User: The target is diadenosine tetraphosphate (Ap4A) hydrolase from Actinomycetes.

Target sequence: MTPEPCPICAKHRGDGPLVGPVLHEDRLVVASLRADGPPGYAFVETRRHVGGLEDLTPDEAAALGRTTSGLARALAAVLPVERVHTFVAGLGVDHLHQHVYVRPRGTPADVPWWPPAPSALALDASTLAVRLRAQLS

Starting antibody Fv, with each chain numbered sequentially: VH: QVQLVQSGAEVKKPGASVKVSCKASGYTFTEHSLHWVRQAPGQGLEWMGRIDPKDGGTKYAPRLQDRVTMTRDTSTSTVYMELSSLRSEDTAVYYCARLGFLRERGMDYWGQGTTVTVSS VL: DVVMTQSPLSLPVTLGQPASISCKSSQSLDKGFVYASINWFQQRPGQSPRRLIYENVARDSGVPDRFSGSGSGTDFTLKISRVEAEDVGVYYCMQVGPDPNTFGQGTRLEIK

The predicted pose of the binder on its target:
Amino acid sequence: MTPEPCPICAKHRGDGPLVGPVLHEDRLVVASLRADGPPGYAFVETRRHVGGLEDLTPDEAAALGRTTSGLARALAAVLPVERVHTFVAGLGVDHLHQHVYVRPRGTPADVPWWPPAPSALALDASTLAVRLRAQLS
Amino acid sequence: QVQLVQSGAEVKKPGASVKVSCKASGYTFTEHSLHWVRQAPGQGLEWMGRIDPKDGGTKYAPRLQDRVTMTRDTSTSTVYMELSSLRSEDTAVYYCARLGFLRERGMDYWGQGTTVTVSS
Amino acid sequence: DVVMTQSPLSLPVTLGQPASISCKSSQSLDKGFVYASINWFQQRPGQSPRRLIYENVARDSGVPDRFSGSGSGTDFTLKISRVEAEDVGVYYCMQVGPDPNTFGQGTRLEIK
Repeated sequence: MTPEPCPICAKHRGDGPLVGPVLHEDRLVVASLRADGPPGYAFVETRRHVGGLEDLTPDEAAALGRTTSGLARALAAVLPVERVHTFVAGLGVDHLHQHVYVRPRGTPADVPWWPPAPSALALDASTLAVRLRAQLS
Repeated sequence: QVQLVQSGAEVKKPGASVKVSCKASGYTFTEHSLHWVRQAPGQGLEWMGRIDPKDGGTKYAPRLQDRVTMTRDTSTSTVYMELSSLRSEDTAVYYCARLGFLRERGMDYWGQGTTVTVSS
Repeated sequence: DVVMTQSPLSLPVTLGQPASISCKSSQSLDKGFVYASINWFQQRPGQSPRRLIYENVARDSGVPDRFSGSGSGTDFTLKISRVEAEDVGVYYCMQVGPDPNTFGQGTRLEIK
């Protein structure tokens, strides 16, 4: 049973807007790009309202890991990637969602890993989603 | 197969109310919002609003929000749309439509439509 | 509200020839606070609407490959590569994103 005010639970049922093109969905997890973020910035979130990593079932943890790893491989195949970074914070919305984003190849060494630096890549989320879906299949 | 089966045609007088039903089958009712769209004779499609069948939450088109009410009954997998204070311009075919999964978002299945005629 | 404007509103076509329908949004669907995309619907005479295209370009299940969608930002197009008699009807675009979901006015396709 999901908490009534969860925007992530609601959007999974079609009540409320999406943040970007959906890259992957299955029974346990959803991965989507963040349309207003840097190219390759994505979320991987649980279908079930899970508050934190400590509350994942083994199957959910496995699905989250597989999806994140597959997304990282897809990002490296279509963008100039030095590193794919990921984190879970959960301080605003308590539905578990993992941030996944790209440190572009050629980023100066003194640029911190967070927050994401402005990107010189000019690639819209819809075009990137098509390329990433092709790599994920 | 996904089916949305609506209640039959209605003839109403101005000032009355109408309640149209939409019974869903072939999928898990609580996993998809249901939307209502109407079409006046010879006119285009007008979005009326949606209902989340999990918790009954609704969002209505601003033009109609004072007169429309959407409800659901999870035990019968049925959504209802009630439009009050009917006027002749409410004469239309009323459709329910299911919202597709995340990537396939949009109205993927439609009911057969319910004709509502408002005449004095 | 996002206003969707279709052109032409009436489209007479010779059988076997291509057809193209334009849909323009009042604001960019790429640059809003929420993700938005276009569905395209076909409504044959006397029938409920049927979805042809979702997410700007993706054909729905069972839709013939002579139908294709394209576009981004504010400008979207539905193309029929070779019009058949069964294609007679009214075609609608709809933005899916910010509330309320909004439809274009419709384009009536007829065989001339």

Expert: All structures and binding effects here are inferred by computation, and none is an experimental observation.

User: What's the likely effect of heavy D52R together with heavy D55S in the first trial?

Expert: Likely a large loss in binding, so the starting design remains the current lead. Heavy Asp52 and Asp55, both in CDR-H2, each form a salt bridge with target Arg13. The mutations remove both negative charges and put a positive one beside that arginine, which plausibly turns attraction into repulsion. The variant has no reliable pose, so its contacts are unknown, and the loss cannot be divided between the two mutations.

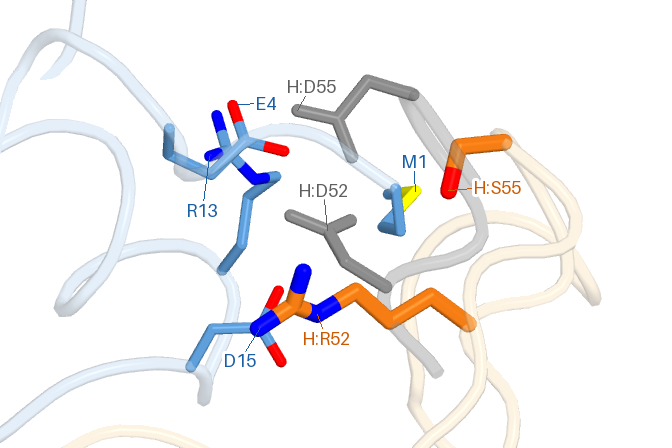
Heavy D52R and D55S near target Arg13 and Asp15, with old side chains in gray, new ones in orange and target residues in blue. The close-ups each come from a single predicted structure, whose polar contacts are dashed; the discussion ignores those that don't recur across predictions.

User: Real talk, is heavy R50Q plus light E55Q bad news for binding?

Expert: Yes, predicted binding suffers badly, and neither mutation is kept. In the current lead, heavy Arg50 in CDR-H2 forms a salt bridge with target Asp15, and light Glu55 in CDR-L2 forms one with target Arg133. Glutamine can make hydrogen bonds but has no charge to sustain either pairing. That may explain the drop, though the modelled complex is too uncertain to show what the glutamines do.

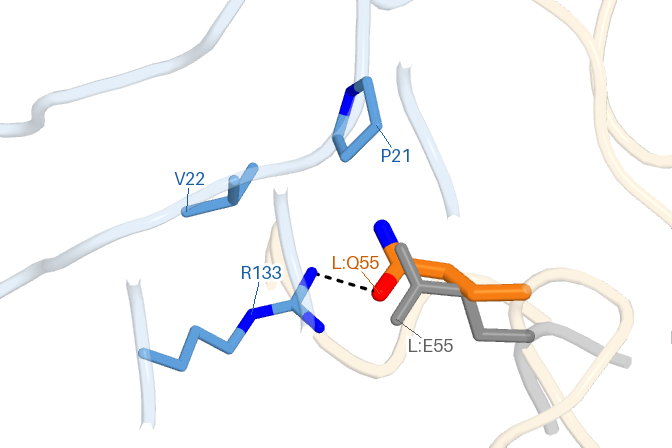
Light E55Q with target Pro21, Val22 and Arg133.

User: Does combining heavy D52S with heavy R103Y make the binder stick better to the target?

Expert: No, it makes predicted binding worse, and the current lead stands. Serine at heavy 52 cannot keep the aspartate's salt bridge to target Arg13. Heavy Arg103, in CDR-H3, lies against target Val22 and Arg133, so tyrosine removes a positive charge that sits close to another. Any relief from that does not appear to offset the costs, but there is no dependable pose from which to read the new contacts.

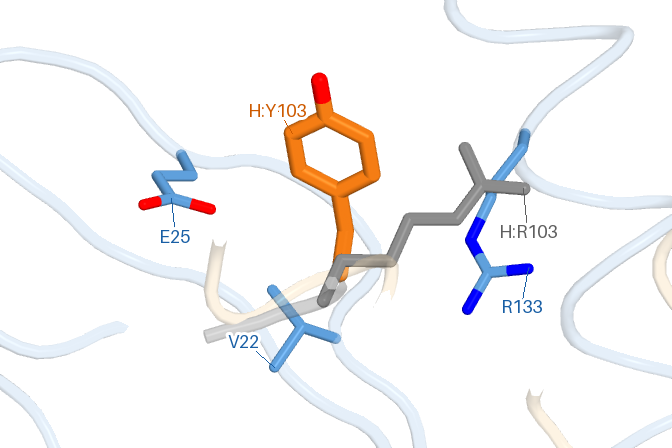
Heavy R103Y with target Val22, Glu25 and Arg133.

User: Can the variant with heavy S33T and light F33G out-bind the current lead?

Expert: Yes, it is predicted to, and it becomes the current lead. Heavy Ser33, in CDR-H1, makes a backbone-to-backbone hydrogen bond with target Arg13 and also bonds to the backbone of target Gly14. Threonine keeps the first bond and trades the second for packing against target Gly14 and Asp15, plausibly helped by its extra methyl group. Heavy Lys54 also no longer holds its charge close to target Arg13.

In CDR-L1, light Phe33 has no consistent contact with the target, and the glycine replacing it only grazes target Asp36. Either mutation, or both, could account for the gain.

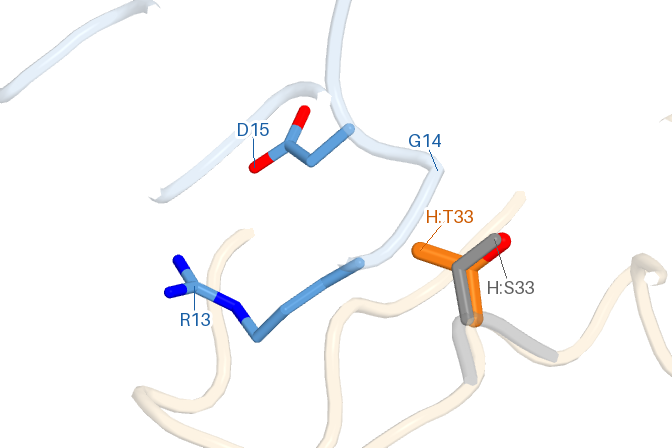
Heavy S33T with target Arg13, Gly14 and Asp15.

User: What's the likely effect of light E55Q on its own?

Expert: Likely a large loss in binding, so light Glu55 stays. Its salt bridge with target Arg133 becomes a hydrogen bond from a neutral glutamine. CDR-H3 contacts change too: heavy Phe101 takes over from heavy Leu102 against target Glu25, that leucine picks up target Lys11, and heavy Arg103 stops packing against target Arg133 while gaining a backbone hydrogen bond to target Glu25.

Glutamine is nearly the same size as glutamate, so the charge is probably what matters. This mutation could also explain the earlier loss with heavy R50Q, leaving the importance of heavy Arg50 unresolved.

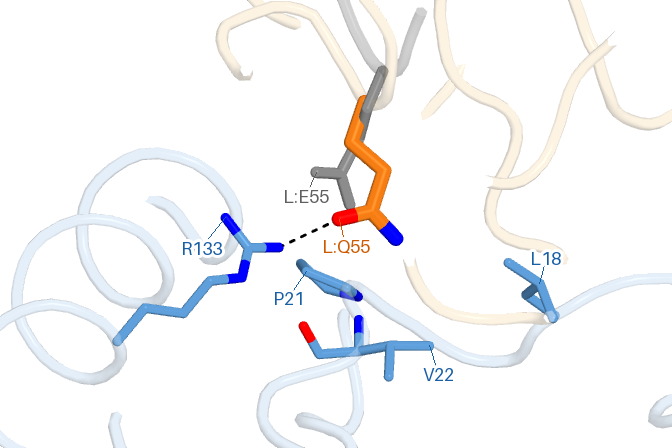
Light E55Q with target Leu18, Pro21, Val22 and Arg133.

User: Is heavy D52N bad news for binding?

Expert: Yes, binding is expected to suffer, and the mutation is dropped. Heavy Asp52 pairs with target Arg13 but also sits near the negative target Asp15. Asparagine replaces that like-charge contact with a hydrogen bond, at the price of the salt bridge. Heavy Thr33 also loses its backbone bond to target Arg13 and its packing against target Gly14 and Asp15. Light Tyr35 gains a hydrogen bond to target Ser126, but the hold on the target's Arg13 region seems to be worth more.

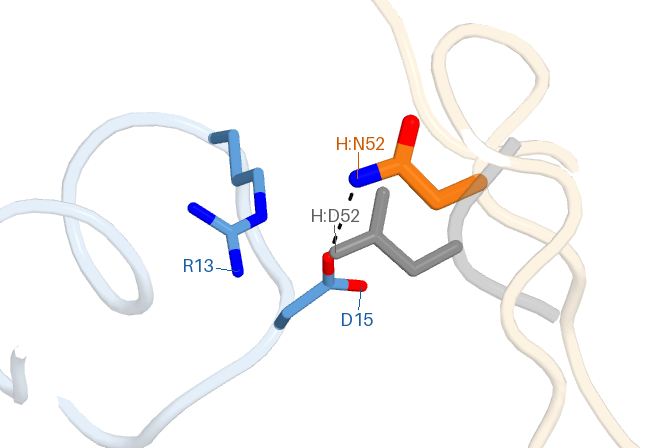
Heavy D52N with target Arg13 and Asp15.

User: Does heavy R105Y make the binder stick better?

Expert: No, it makes computed binding much worse, so the current lead is unchanged. Heavy Arg105, in CDR-H3, hydrogen-bonds to the backbone of target Lys11 and Gly16 and rests against target Gly14 and Leu18. Arginine has several donors at the end of a flexible chain, which suits a cluster of backbone carbonyls. A rigid ring with one hydroxyl probably cannot bridge them, although the tyrosine variant cannot be placed on the target with confidence.

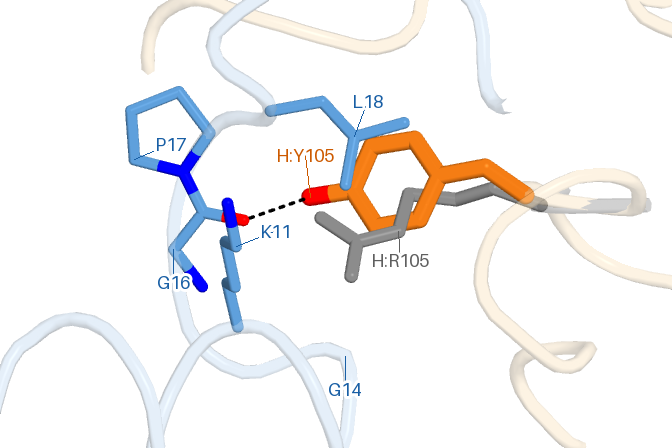
Heavy R105Y with target Lys11, Gly14, Gly16 and Leu18.

User: Can a variant with just heavy R103Y out-bind the current lead?

Expert: No, it falls short in the prediction and is set aside. Tyrosine gives up the arginine's contact with target Arg133, packs against target Val22 and Glu25, and makes a backbone hydrogen bond to the latter. Light Glu55 also gains contact with target Pro21. However, heavy Arg105 loses its packing against target Gly14 and its bond to target Gly16. Disturbing that neighbor may cost more than the local gains return.

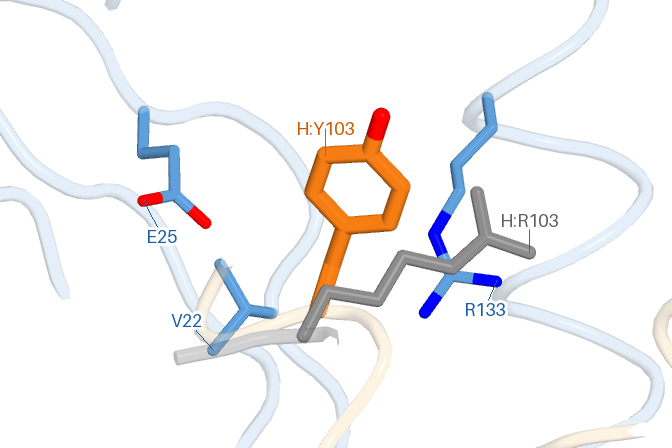
Heavy R103Y with target Val22, Glu25 and Arg133.

User: What's the likely effect of heavy D52N and heavy R103Y in the same trial?

Expert: Likely a loss in binding, so neither is carried forward. Heavy Asn52 again trades the salt bridge with target Arg13 for a hydrogen bond to target Asp15. Heavy Tyr103 leaves target Arg133 for packing against target Val22 and a backbone bond to target Glu25. Some contacts appear elsewhere, but heavy Thr33 again loses its hold on target Arg13, Gly14 and Asp15. Removing both like-charge contacts apparently does not repay what is lost.

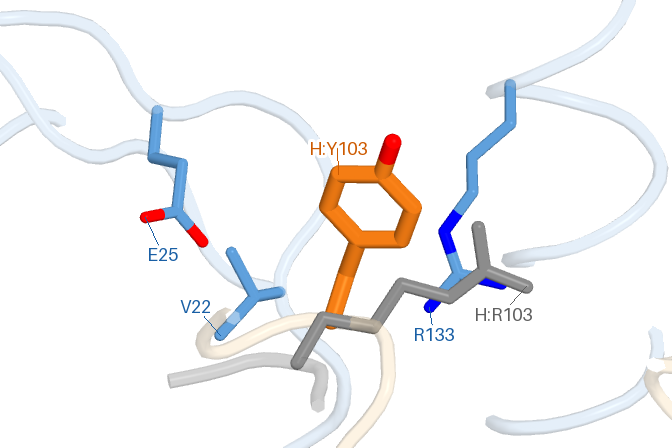
Heavy R103Y, from the paired mutations, with target Val22, Glu25 and Arg133.

User: Real talk, is light D30V bad news for binding?

Expert: No, good news: predicted binding rises, and this variant becomes the current lead. Light Asp30, in CDR-L1, has no stable target contact going into this trial, and valine only brushes target Ala35. Heavy Arg103 gains a backbone hydrogen bond to target Glu25. In the starting design the aspartate lies near target Asp124, so a small uncharged side chain may suit this edge better, but such light contacts explain little.

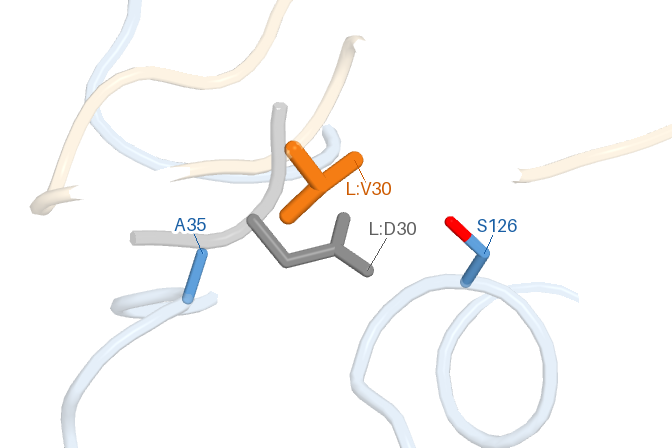
Light D30V with target Ala35 and Ser126.

User: Does heavy R103D give the binder a better grip on the target?

Expert: No, modelled binding gets worse, and heavy Arg103 stays. Reversing a charge near target Arg133 looks attractive, but the aspartate forms no salt bridge with it. It keeps the contact with target Val22 and the backbone bond to target Glu25, loses the packing against target Arg133, and puts its negative charge near that glutamate. Heavy Thr33 also loses its contacts. These costs probably outweigh the new contacts made by heavy Leu102 and light Val30.

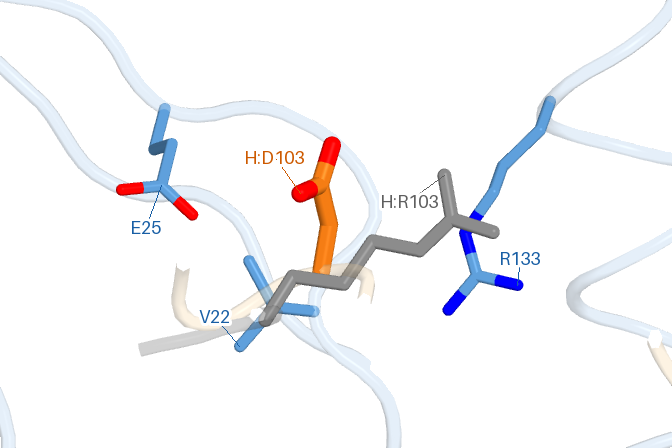
Heavy R103D with target Val22, Glu25 and Arg133.

User: Can the heavy R105D variant out-bind the current lead?

Expert: No, it is predicted to fall far short, and it is not kept. Of the arginine's contacts, aspartate retains only the one with target Leu18, losing target Gly14 and the bonds to the backbone of target Lys11 and Gly16. The binder shifts, with heavy Thr33 losing its contacts and light Asn56 and Val57 meeting target Ser126. Together with the tyrosine result, this suggests that the site needs arginine's reach and hydrogen-bond donors.

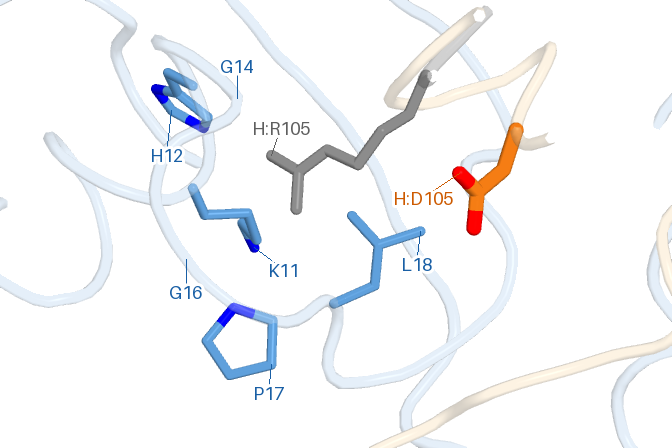
Heavy R105D with target Lys11, Gly14, Gly16 and Leu18.

User: What's the likely effect of heavy F101N?

Expert: Likely a gain in binding, which makes this variant the current lead. Heavy Phe101, in CDR-H3, only skims target Glu25 and Arg47, and asparagine keeps just a faint contact with the glutamate. Light Val30 now settles against target Ala35. A small polar side chain may suit these charged surroundings better than a loosely packed aromatic ring, though the direct contacts do not establish the cause.

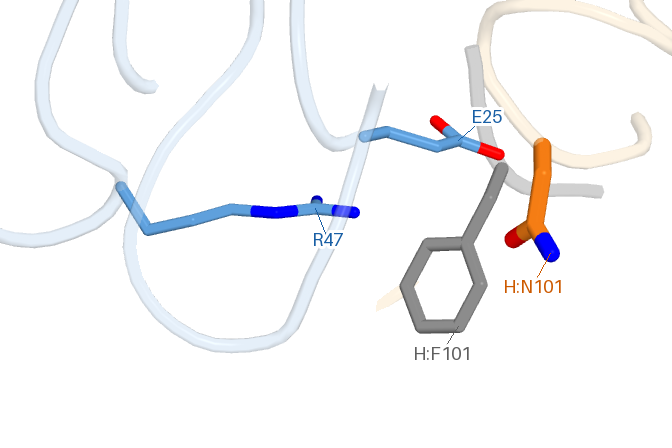
Heavy F101N with target Glu25 and Arg47.

User: Is heavy D52R by itself bad news for binding?

Expert: Yes, predicted binding suffers, so heavy Asp52 stays. Arginine gains a salt bridge with target Asp15 but replaces the one to target Arg13 with a like-charge contact. Heavy Leu102, light Val30 and light Glu55 add contacts, yet heavy Thr33 loses its own, as it does with heavy D52N. The inference is that heavy 52 serves best when paired with target Arg13, perhaps because this also keeps heavy Thr33 seated.

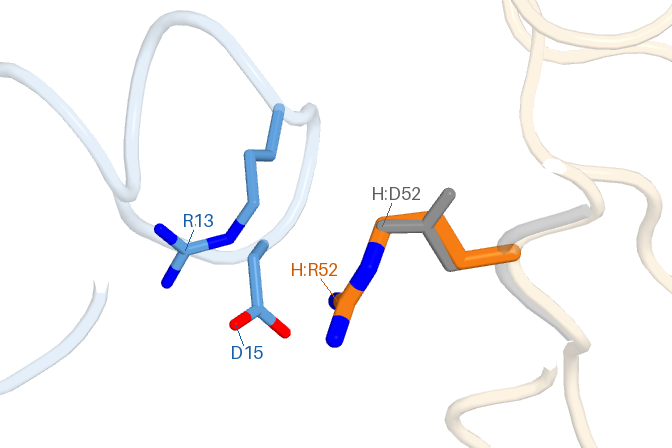
Heavy D52R with target Arg13 and Asp15, with the old binder overlaid on the new pose.

User: Which design ranks best overall?

Expert: The one carrying heavy S33T and F101N with light D30V and F33G. It is predicted to bind far better than the starting design, and its interface is modelled with confidence.

Its sequence: VH: QVQLVQSGAEVKKPGASVKVSCKASGYTFTEHTLHWVRQAPGQGLEWMGRIDPKDGGTKYAPRLQDRVTMTRDTSTSTVYMELSSLRSEDTAVYYCARLGNLRERGMDYWGQGTTVTVSS VL: DVVMTQSPLSLPVTLGQPASISCKSSQSLVKGGVYASINWFQQRPGQSPRRLIYENVARDSGVPDRFSGSGSGTDFTLKISRVEAEDVGVYYCMQVGPDPNTFGQGTRLEIK

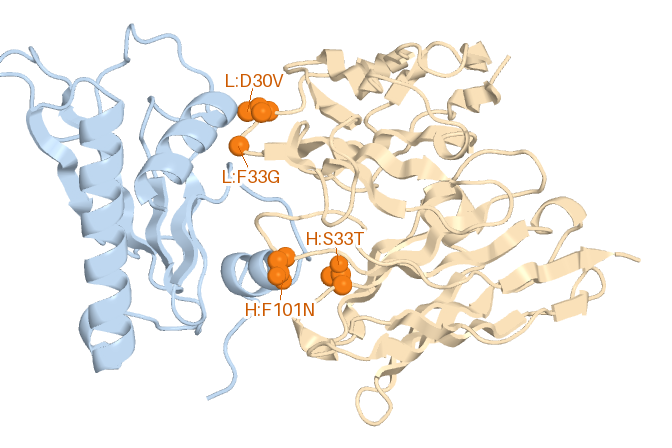
The whole final complex, with the target in pale blue, the binder in pale orange and side chains that differ from the start as orange spheres.

User: What does this target want from a binder?

Expert: The predictions most clearly favor arginine at heavy 105 to bond with the backbone of target Lys11 and Gly16, glutamate at light 55 to pair with target Arg133, and aspartate at heavy 52 to pair with target Arg13. At heavy 103 they prefer arginine to tyrosine or aspartate.

The modelled interface also rests on heavy Leu102 against target His12, Val22, Glu25 and Val30, light Tyr35 along the target loop from Leu18 to Pro21, and heavy Arg50 paired with target Asp15, though no trial isolates these. Threonine at heavy 33 and glycine at light 33 are favored as a pair. At the lightly touching edges, the predictions favor valine over an acid at light 30 and asparagine over an aromatic ring at heavy 101.

They disfavor neutralizing light Glu55, replacing heavy Arg105, and relieving the like-charge contacts at heavy 52 or 103 with substitutions that loosen the hold of heavy Thr33 or Arg105 on the target stretch from Lys11 to Gly16.